Side-chain replacements in a nanobody directed against ArsR

The target is the regulatory protein ArsR from Fluviicola.

Target sequence: MGAIKFANYPQTQIRKSDVARAVSVPARITILKEIIAEGRTNGLYLTEVLRLSQPTIHHHLMVLKSSGLIKGDYFEESYFWYLNSECENELNAISWFLED

Starting nanobody, numbered sequentially rather than by an antibody scheme: QVQLQESGGGLVQAGGSLRLSCAASGNILSRGDRGWYRQAPGKEREFVAAISVRGRTNYADSVKGRFTISRDNAKNTVYLQMNSLKPEDTAVYYCASLNGLYWGQGTQVTVSS

Folding the sequences together gives this model.
Amino acid sequence: MGAIKFANYPQTQIRKSDVARAVSVPARITILKEIIAEGRTNGLYLTEVLRLSQPTIHHHLMVLKSSGLIKGDYFEESYFWYLNSECENELNAISWFLED
Amino acid sequence: QVQLQESGGGLVQAGGSLRLSCAASGNILSRGDRGWYRQAPGKEREFVAAISVRGRTNYADSVKGRFTISRDNAKNTVYLQMNSLKPEDTAVYYCASLNGLYWGQGTQVTVSS
Repeated sequence: MGAIKFANYPQTQIRKSDVARAVSVPARITILKEIIAEGRTNGLYLTEVLRLSQPTIHHHLMVLKSSGLIKGDYFEESYFWYLNSECENELNAISWFLED
Repeated sequence: QVQLQESGGGLVQAGGSLRLSCAASGNILSRGDRGWYRQAPGKEREFVAAISVRGRTNYADSVKGRFTISRDNAKNTVYLQMNSLKPEDTAVYYCASLNGLYWGQGTQVTVSS
């Protein structure tokens, strides 16, 4: 019984692919633009602004988080999302998608 | 690619006022949330104030009531009006974009007794 082989890509290509996926949906572009404008956001606010369900907003936030473009953390009693400062190069690379 | 340029620092007597400016240029990342931080000699850099594109403001407790942040989106410029200045406000003041993704070079504010 032989071993199953999987394609192994360099981490840099996987990283770039994840970032590209993050901006492949208009809702996630809108979320990033809101974070840029406001500095931080929360899921409830995004539900109101985008008029999408809370589960849909949560899904989008998880995709953005998994890409490394955003981080989440508690401030006092509220959970906020903000841009990941360690991803300046990635954020600049996708800036075309964020410009009007 | 984003550039931030502070101006308006200087020497002022206690009780006086100064107005700092932060002009930004670059891509969309230069046109977002903006804030001021400060660092006194021998101390950690600390948050002062921030303002969102839509004008939502946030202030450190130590400056509330004395400092006012504002912005002119057409000029991509943010201002910090500092009133009732105290010697404790002496520091290099830094403009920052997007919670510290980009930083300016800083401008010195010195408040003499």

All structures are computed models, and all effects on binding are predicted from them, not measured.

Variant 1. L29→I/S52→W/L101→I, with a replacement in each CDR, is predicted to impair binding severely relative to the starting design, the first parent. In the parent, L29 lies against target I36, L91 and N92, S52 hydrogen-bonds to target E38, and L101 rests on target S85 and E88. The variant cannot be placed reliably on the target. The bulky tryptophan or the β-branched isoleucines may fit poorly, but their effects cannot be separated.

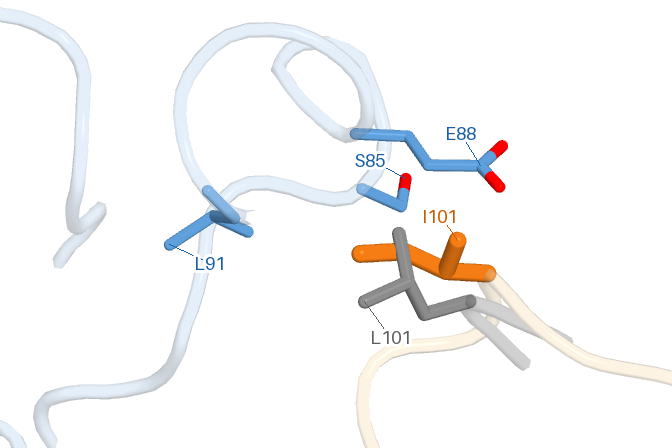
L101→I overlaid on the parent's pose near target S85, E88 and L91, with the old side chain gray, the new one orange and target residues blue. Only one of the repeated predictions is pictured each time, with dashes for its possible hydrogen bonds; the text counts only contacts that most of the models share.

Variant 2. R31→D/L101→F/Y102→W ranks far worse than the parent. No dependable binding geometry emerges. In CDR1, aspartate puts a negative charge where R31 forms a salt bridge with target E99, while both CDR3 replacements add bulk beside target E88. Repulsion and crowding are both plausible causes.

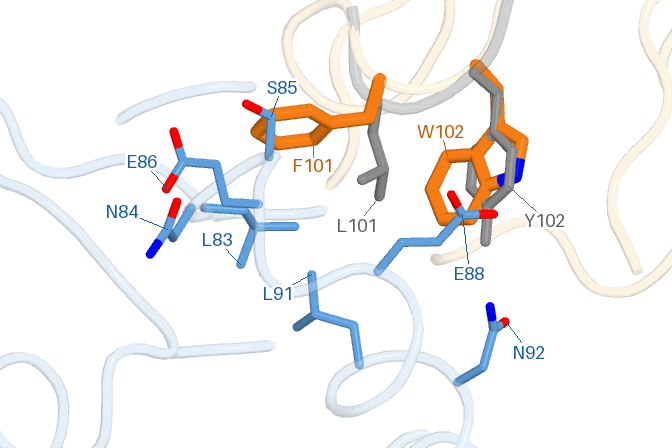
L101→F/Y102→W overlaid on the parent's pose, with target S85, E88, L91 and N92.

Variant 3. L98→N, in CDR3, is predicted to improve binding. Asparagine keeps the leucine's contacts with target I36 and L83 and adds a hydrogen bond to the I36 backbone. Binder R54 also gains hydrogen bonds to target Y45 and the E38 backbone. The amide probably helps by satisfying a main-chain polar group that leucine can only cover. This variant becomes the parent.

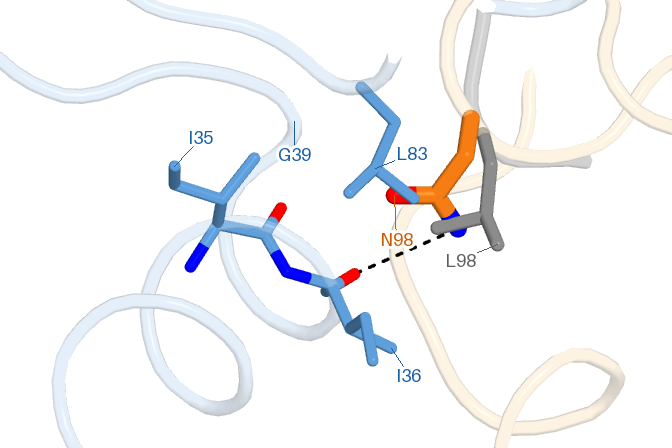
L98→N among target I35, I36, G39 and L83.

Variant 4. With R54→I/L101→T/Y102→H, the modelled interface deteriorates sharply. In CDR2, I54 still touches target E38 but lacks the arginine's salt bridges to target E34 and E38 and its hydrogen bonds. T101 keeps target E88 while losing S85 and L91, and H102 reproduces the tyrosine's contacts. Lost charge pairing and reduced packing may both contribute.

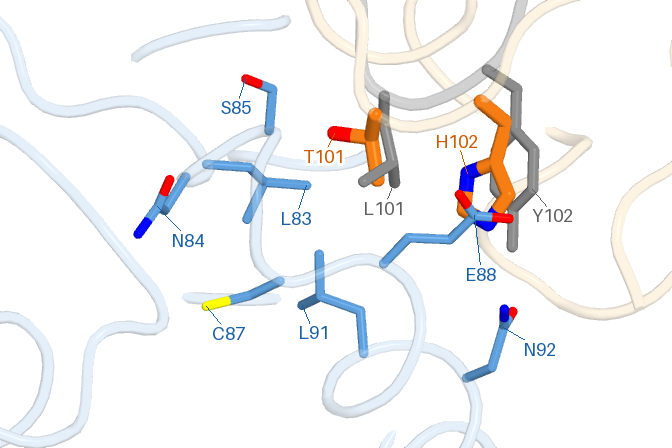
L101→T/Y102→H beside target S85, E88, L91 and N92.

Variant 5. G100→R, in CDR3, gives a large predicted loss. The glycine only grazes target S85, and arginine finds no lasting partner. Elsewhere, binder L101 leaves target L91, and binder R54 loses its hydrogen bonds to target Y45 and the E38 backbone. The effect seems indirect: glycine may permit a loop shape that a side chain disturbs.

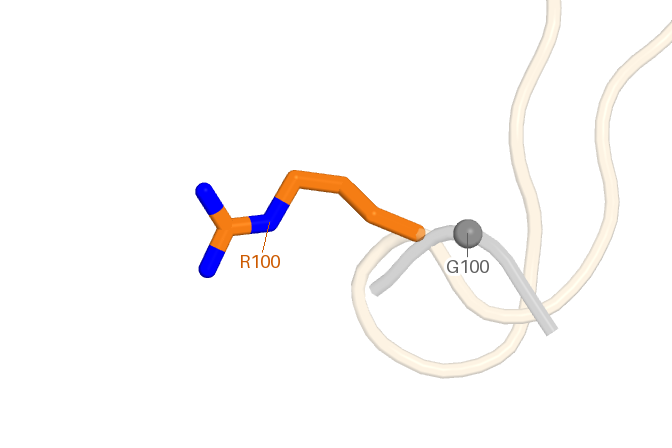
G100→R, with no target residue near enough to be drawn.

Variant 6. L101→H is predicted to destabilize the complex strongly. Leucine spans target S85, E88 and L91, whereas histidine retains only S85, and binder L29 loses contact with target N92. A flat, polar ring appears to be a poor substitute for an aliphatic side chain next to target L91.

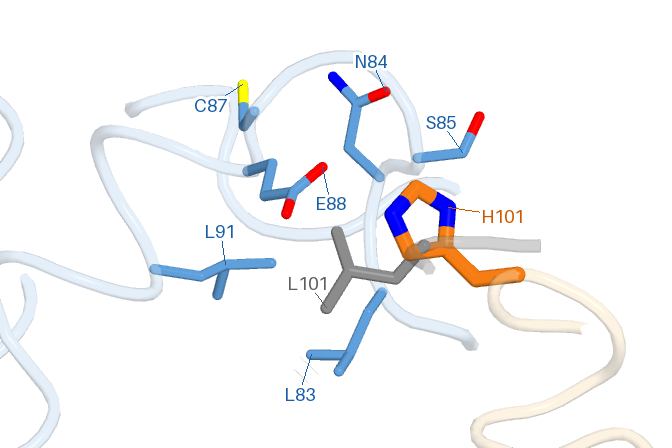
L101→H near target S85, E88 and L91.

Variant 7. V53→D, in CDR2, ranks far below the parent. Aspartate preserves the valine's packing and main-chain hydrogen bond with target A37. However, binder D33 loses its backbone bond to target I36 and its contact with E38, and binder R31 loses its salt bridge. An extra carboxylate near binder D33 and acidic target E38 may unsettle CDR1.

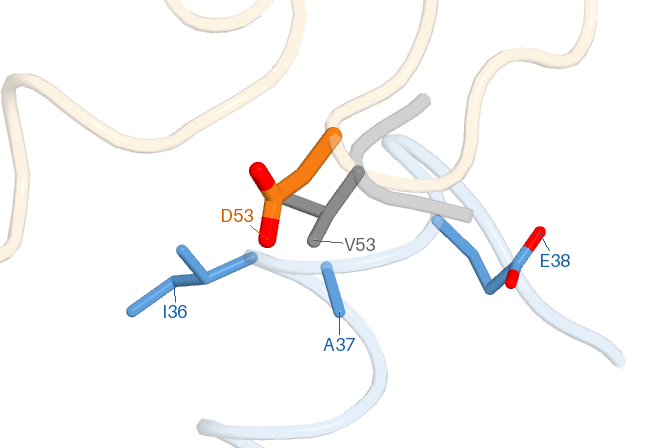
V53→D alongside target I36, A37 and E38.

Variant 8. A large predicted loss follows N27→S in CDR1. Serine still hydrogen-bonds to target N92 but does not reach target S95, which binder I28 now touches. The bonds from binder I28 and R31 to target E99 disappear, as does the contact of binder L29 with target N92. Asparagine may help align the loop on this helix, and new contacts from binder N99 to target G39 and R40 do not compensate.

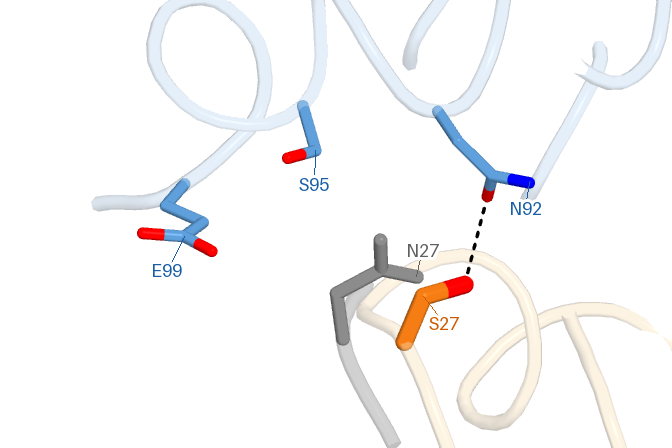
N27→S with target N92, S95 and E99.

Variant 9. R31→P/S52→D/R56→Y is predicted to impair binding greatly. The model finds no trustworthy pose, so only the parent's contacts offer clues. The replacements remove the arginines that pair with target E99 and E38, and put an acid where S52 hydrogen-bonds to target E38. Poorer charge complementarity is a likely cause, and proline may also constrain CDR1.

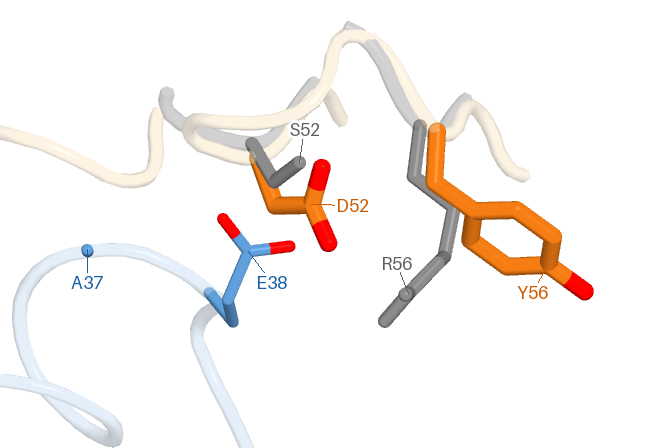
S52→D/R56→Y superposed on the parent's pose, with target A37 and E38.

Variant 10. The modelled interface deteriorates markedly with L29→V/G100→N/L101→A. V29 keeps target L91 and picks up L83 but gives up I36 and N92. A101 merely brushes target S85, and N100 has no stable partner. Hydrogen bonds from binder I28 and S52 are also lost. Shortening both leucines probably leaves the hydrophobic surface underfilled, although removing the glycine may matter too.

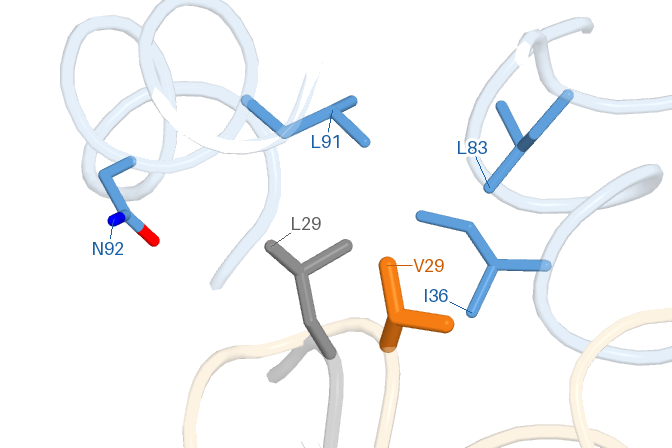
L29→V among target I36, L83, L91 and N92.

Variant 11. L101→W ranks much worse than the parent. Tryptophan keeps the leucine's partners and extends to target L83 and N84. In CDR1, however, binder I28 loses its packing on target L98 and its backbone bond to target E99, and takes over the target S95 contact from binder N27. The large ring seems to be accommodated by shifting the binder at CDR1's expense.

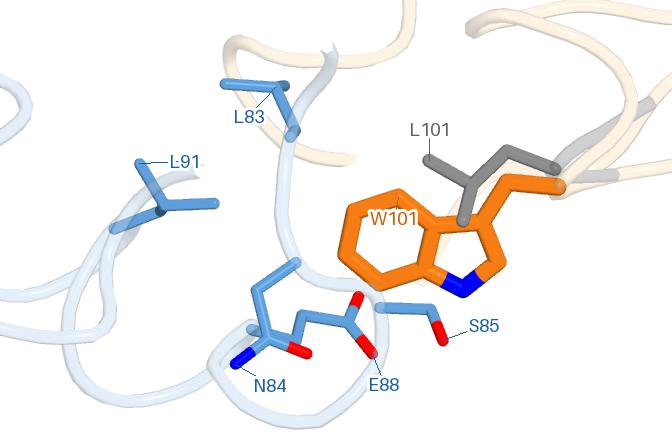
L101→W, with the parent laid onto the variant's pose, near target L83, N84, S85, E88 and L91.

Variant 12. I28→Y/G32→H/D33→E, all in CDR1, is predicted to destabilize the complex substantially. Y28 still lies on target L98 and E99 but lacks the backbone bond to E99. H32 meets target I36, and E33 adds a main-chain bond to target A37. Meanwhile, binder N27, L29 and R31 lose contacts with target S95, N92 and E99, respectively, suggesting that the added bulk displaces the loop.

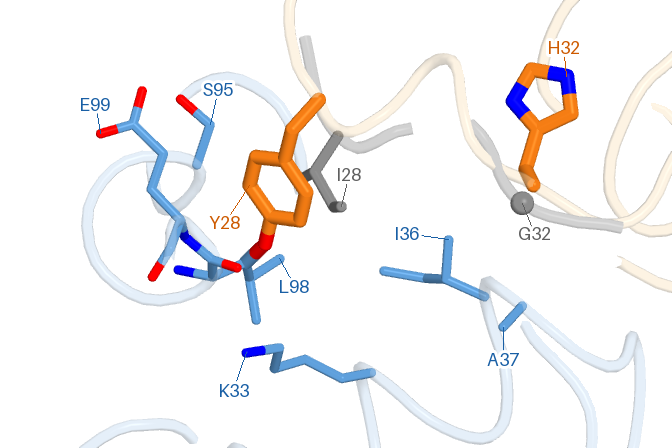
I28→Y/G32→H beside target I36, A37, L98 and E99.

Variant 13. For G32→V/S52→A/R54→N, the predicted loss is large. No pose is well defined. Alanine lacks the hydroxyl that S52 offers target E38, and asparagine cannot reproduce the salt bridges from R54 to target E34 and E38. Valine also adds bulk near target I36 and A37. Any of these could contribute.

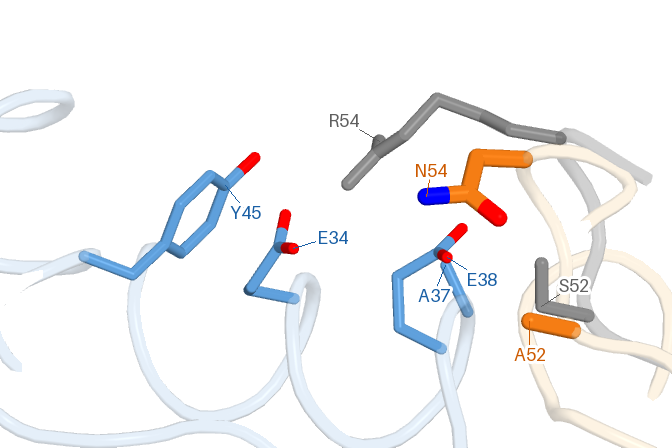
S52→A/R54→N overlaid on the parent's pose, with target E34, A37, E38 and Y45.

Variant 14. L101→Y is predicted to impair binding, though less severely than histidine or tryptophan here. Tyrosine retains the leucine's contacts, adds target L83, N84 and C87, and hydrogen-bonds to the backbone of C87 and E88. Binder L29, however, comes away from target L91 and N92. As with tryptophan, local gains appear to be outweighed by disturbance of CDR1.

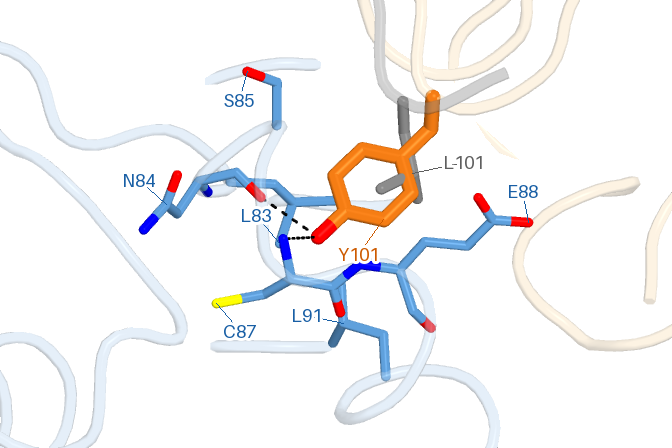
L101→Y among target L83, N84, S85, C87, E88 and L91.

Variant 15. D33→S/N99→F/L101→K ranks worse than the parent. S33 makes main-chain bonds to target I36 and A37 but no longer rests on E38 and G39. Unlike the largely unengaged N99, F99 reaches target L83, S85 and L91, while K101 loses target L91 and binder N98 loses target L83. The phenylalanine may simply be taking over surface from its neighbours.

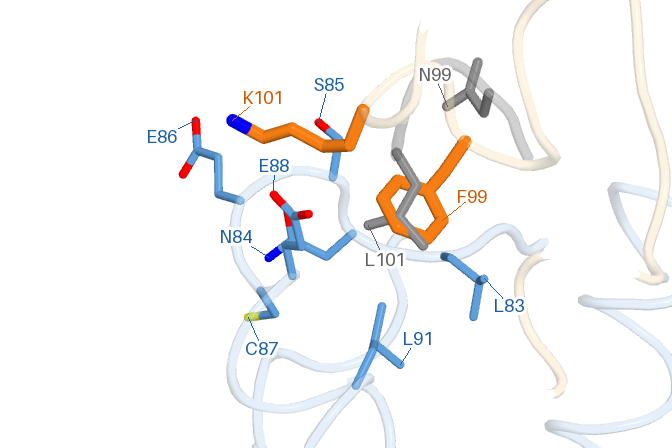
N99→F/L101→K near target L83, S85, E88 and L91.

Variant 16. L29→V/R54→N/N98→I is predicted to destabilize the complex severely. Its placement on the target is uncertain. The replacements shorten a side chain that contacts target I36 and L91, remove the charge facing target E34 and E38, and eliminate the amide that bonds to the target I36 backbone. Their separate costs are unknown.

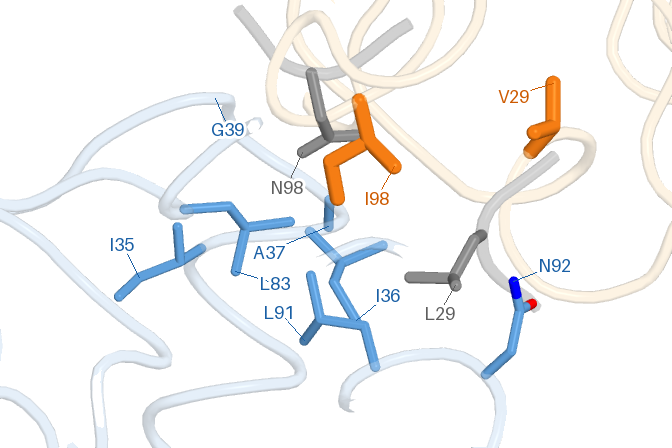
L29→V/N98→I superposed on the parent's pose, with target I36, L83, L91 and N92.

Variant 17. G32→T/R54→Y/R56→H brings a steep predicted loss. The model settles on no reliable arrangement. In the parent, both CDR2 arginines pair with target E38, and R54 also with target E34. Tyrosine and a mostly neutral histidine probably serve this acidic patch poorly, though an effect of the threonine cannot be excluded.

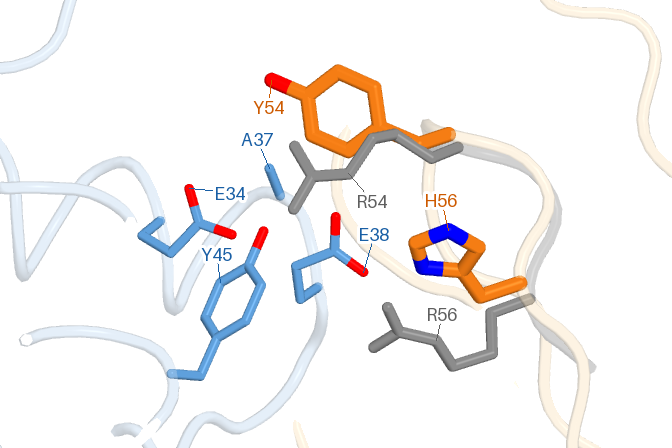
R54→Y/R56→H with target E34, A37, E38 and Y45.

Variant 18. G32→S/D33→Y/R34→M, in CDR1, leaves predicted binding essentially unchanged, and the parent is retained. S32 settles against target I36, while Y33 keeps the aspartate's main-chain bond to target I36 and its contacts with E38 and G39. Binder position 34 has no steady partner before or after. The bonds from binder I28 and R31 to target E99 are lost, so they are either dispensable here or offset by new packing.

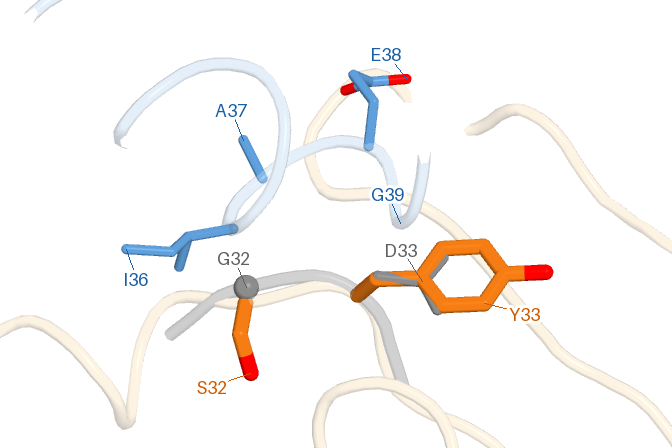
G32→S/D33→Y along target I36, A37, E38 and G39.

Variant 19. With D33→E/N58→D/N99→G, the modelled interface improves, and the replacements are kept. In CDR2, D58 forms a salt bridge with target R40, where asparagine had no steady contact. E33 adds a main-chain bond to target A37, G99 has no lasting partner, and binder N98 gains a bond to the target I35 backbone. These gains apparently outweigh the loss of binder R56's salt bridge to target E38 and of binder N27's contact with target S95. No single replacement can be credited, and E33 makes the same bond in variant 12, which ranks far worse than its parent.

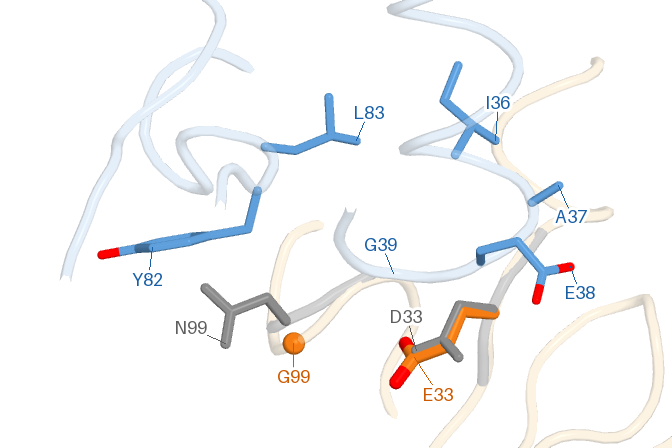
D33→E/N99→G near target I36, A37, E38, G39, Y82 and L83.

Variant 19 is the best design overall. It carries D33→E/N58→D/L98→N/N99→G, ranks far better than the starting nanobody, and has a confidently predicted interface.

Final sequence: QVQLQESGGGLVQAGGSLRLSCAASGNILSRGERGWYRQAPGKEREFVAAISVRGRTDYADSVKGRFTISRDNAKNTVYLQMNSLKPEDTAVYYCASNGGLYWGQGTQVTVSS

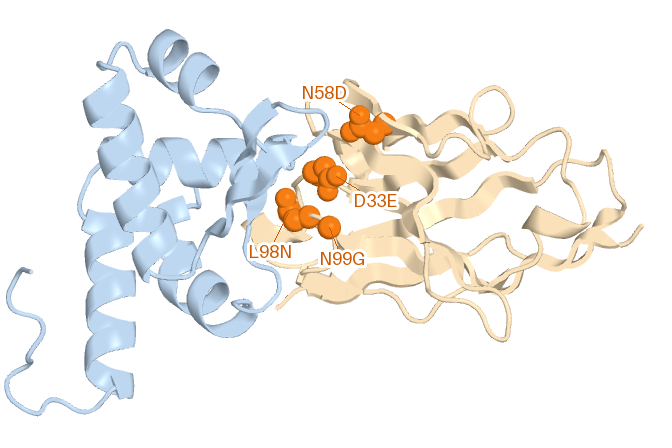
The final complex, with the target pale blue, the binder pale orange and side chains that differ from the start as orange spheres.

The predictions favor a binder that hydrogen-bonds to the target backbone from I35 to E38. Binder positions 33 and 53 do so through their main chains, and position 98 is better served by asparagine than by leucine, the only gain traced to a single replacement. The favored CDR2 matches the neighbouring charges: R54 faces target E34 and E38, S52 and R56 hydrogen-bond to target E38, and D58 pairs with target R40, perhaps easing its proximity to binder R56.

Medium-sized aliphatic side chains are preferred on the hydrophobic surface, with binder I28 on target L98, L29 on target I36 and L91, and L101 on target S85, E88 and L91. Binder N27 and R31 add polar contacts to target N92 and E99. The models disfavor histidine, tyrosine or tryptophan at binder position 101, aspartate at 53, serine at 27 and arginine in place of G100. Combinations that replace binder L29, S52 or R54 also rank poorly. Extra contacts at one position are not expected to help when they pull CDR1 out of its packing.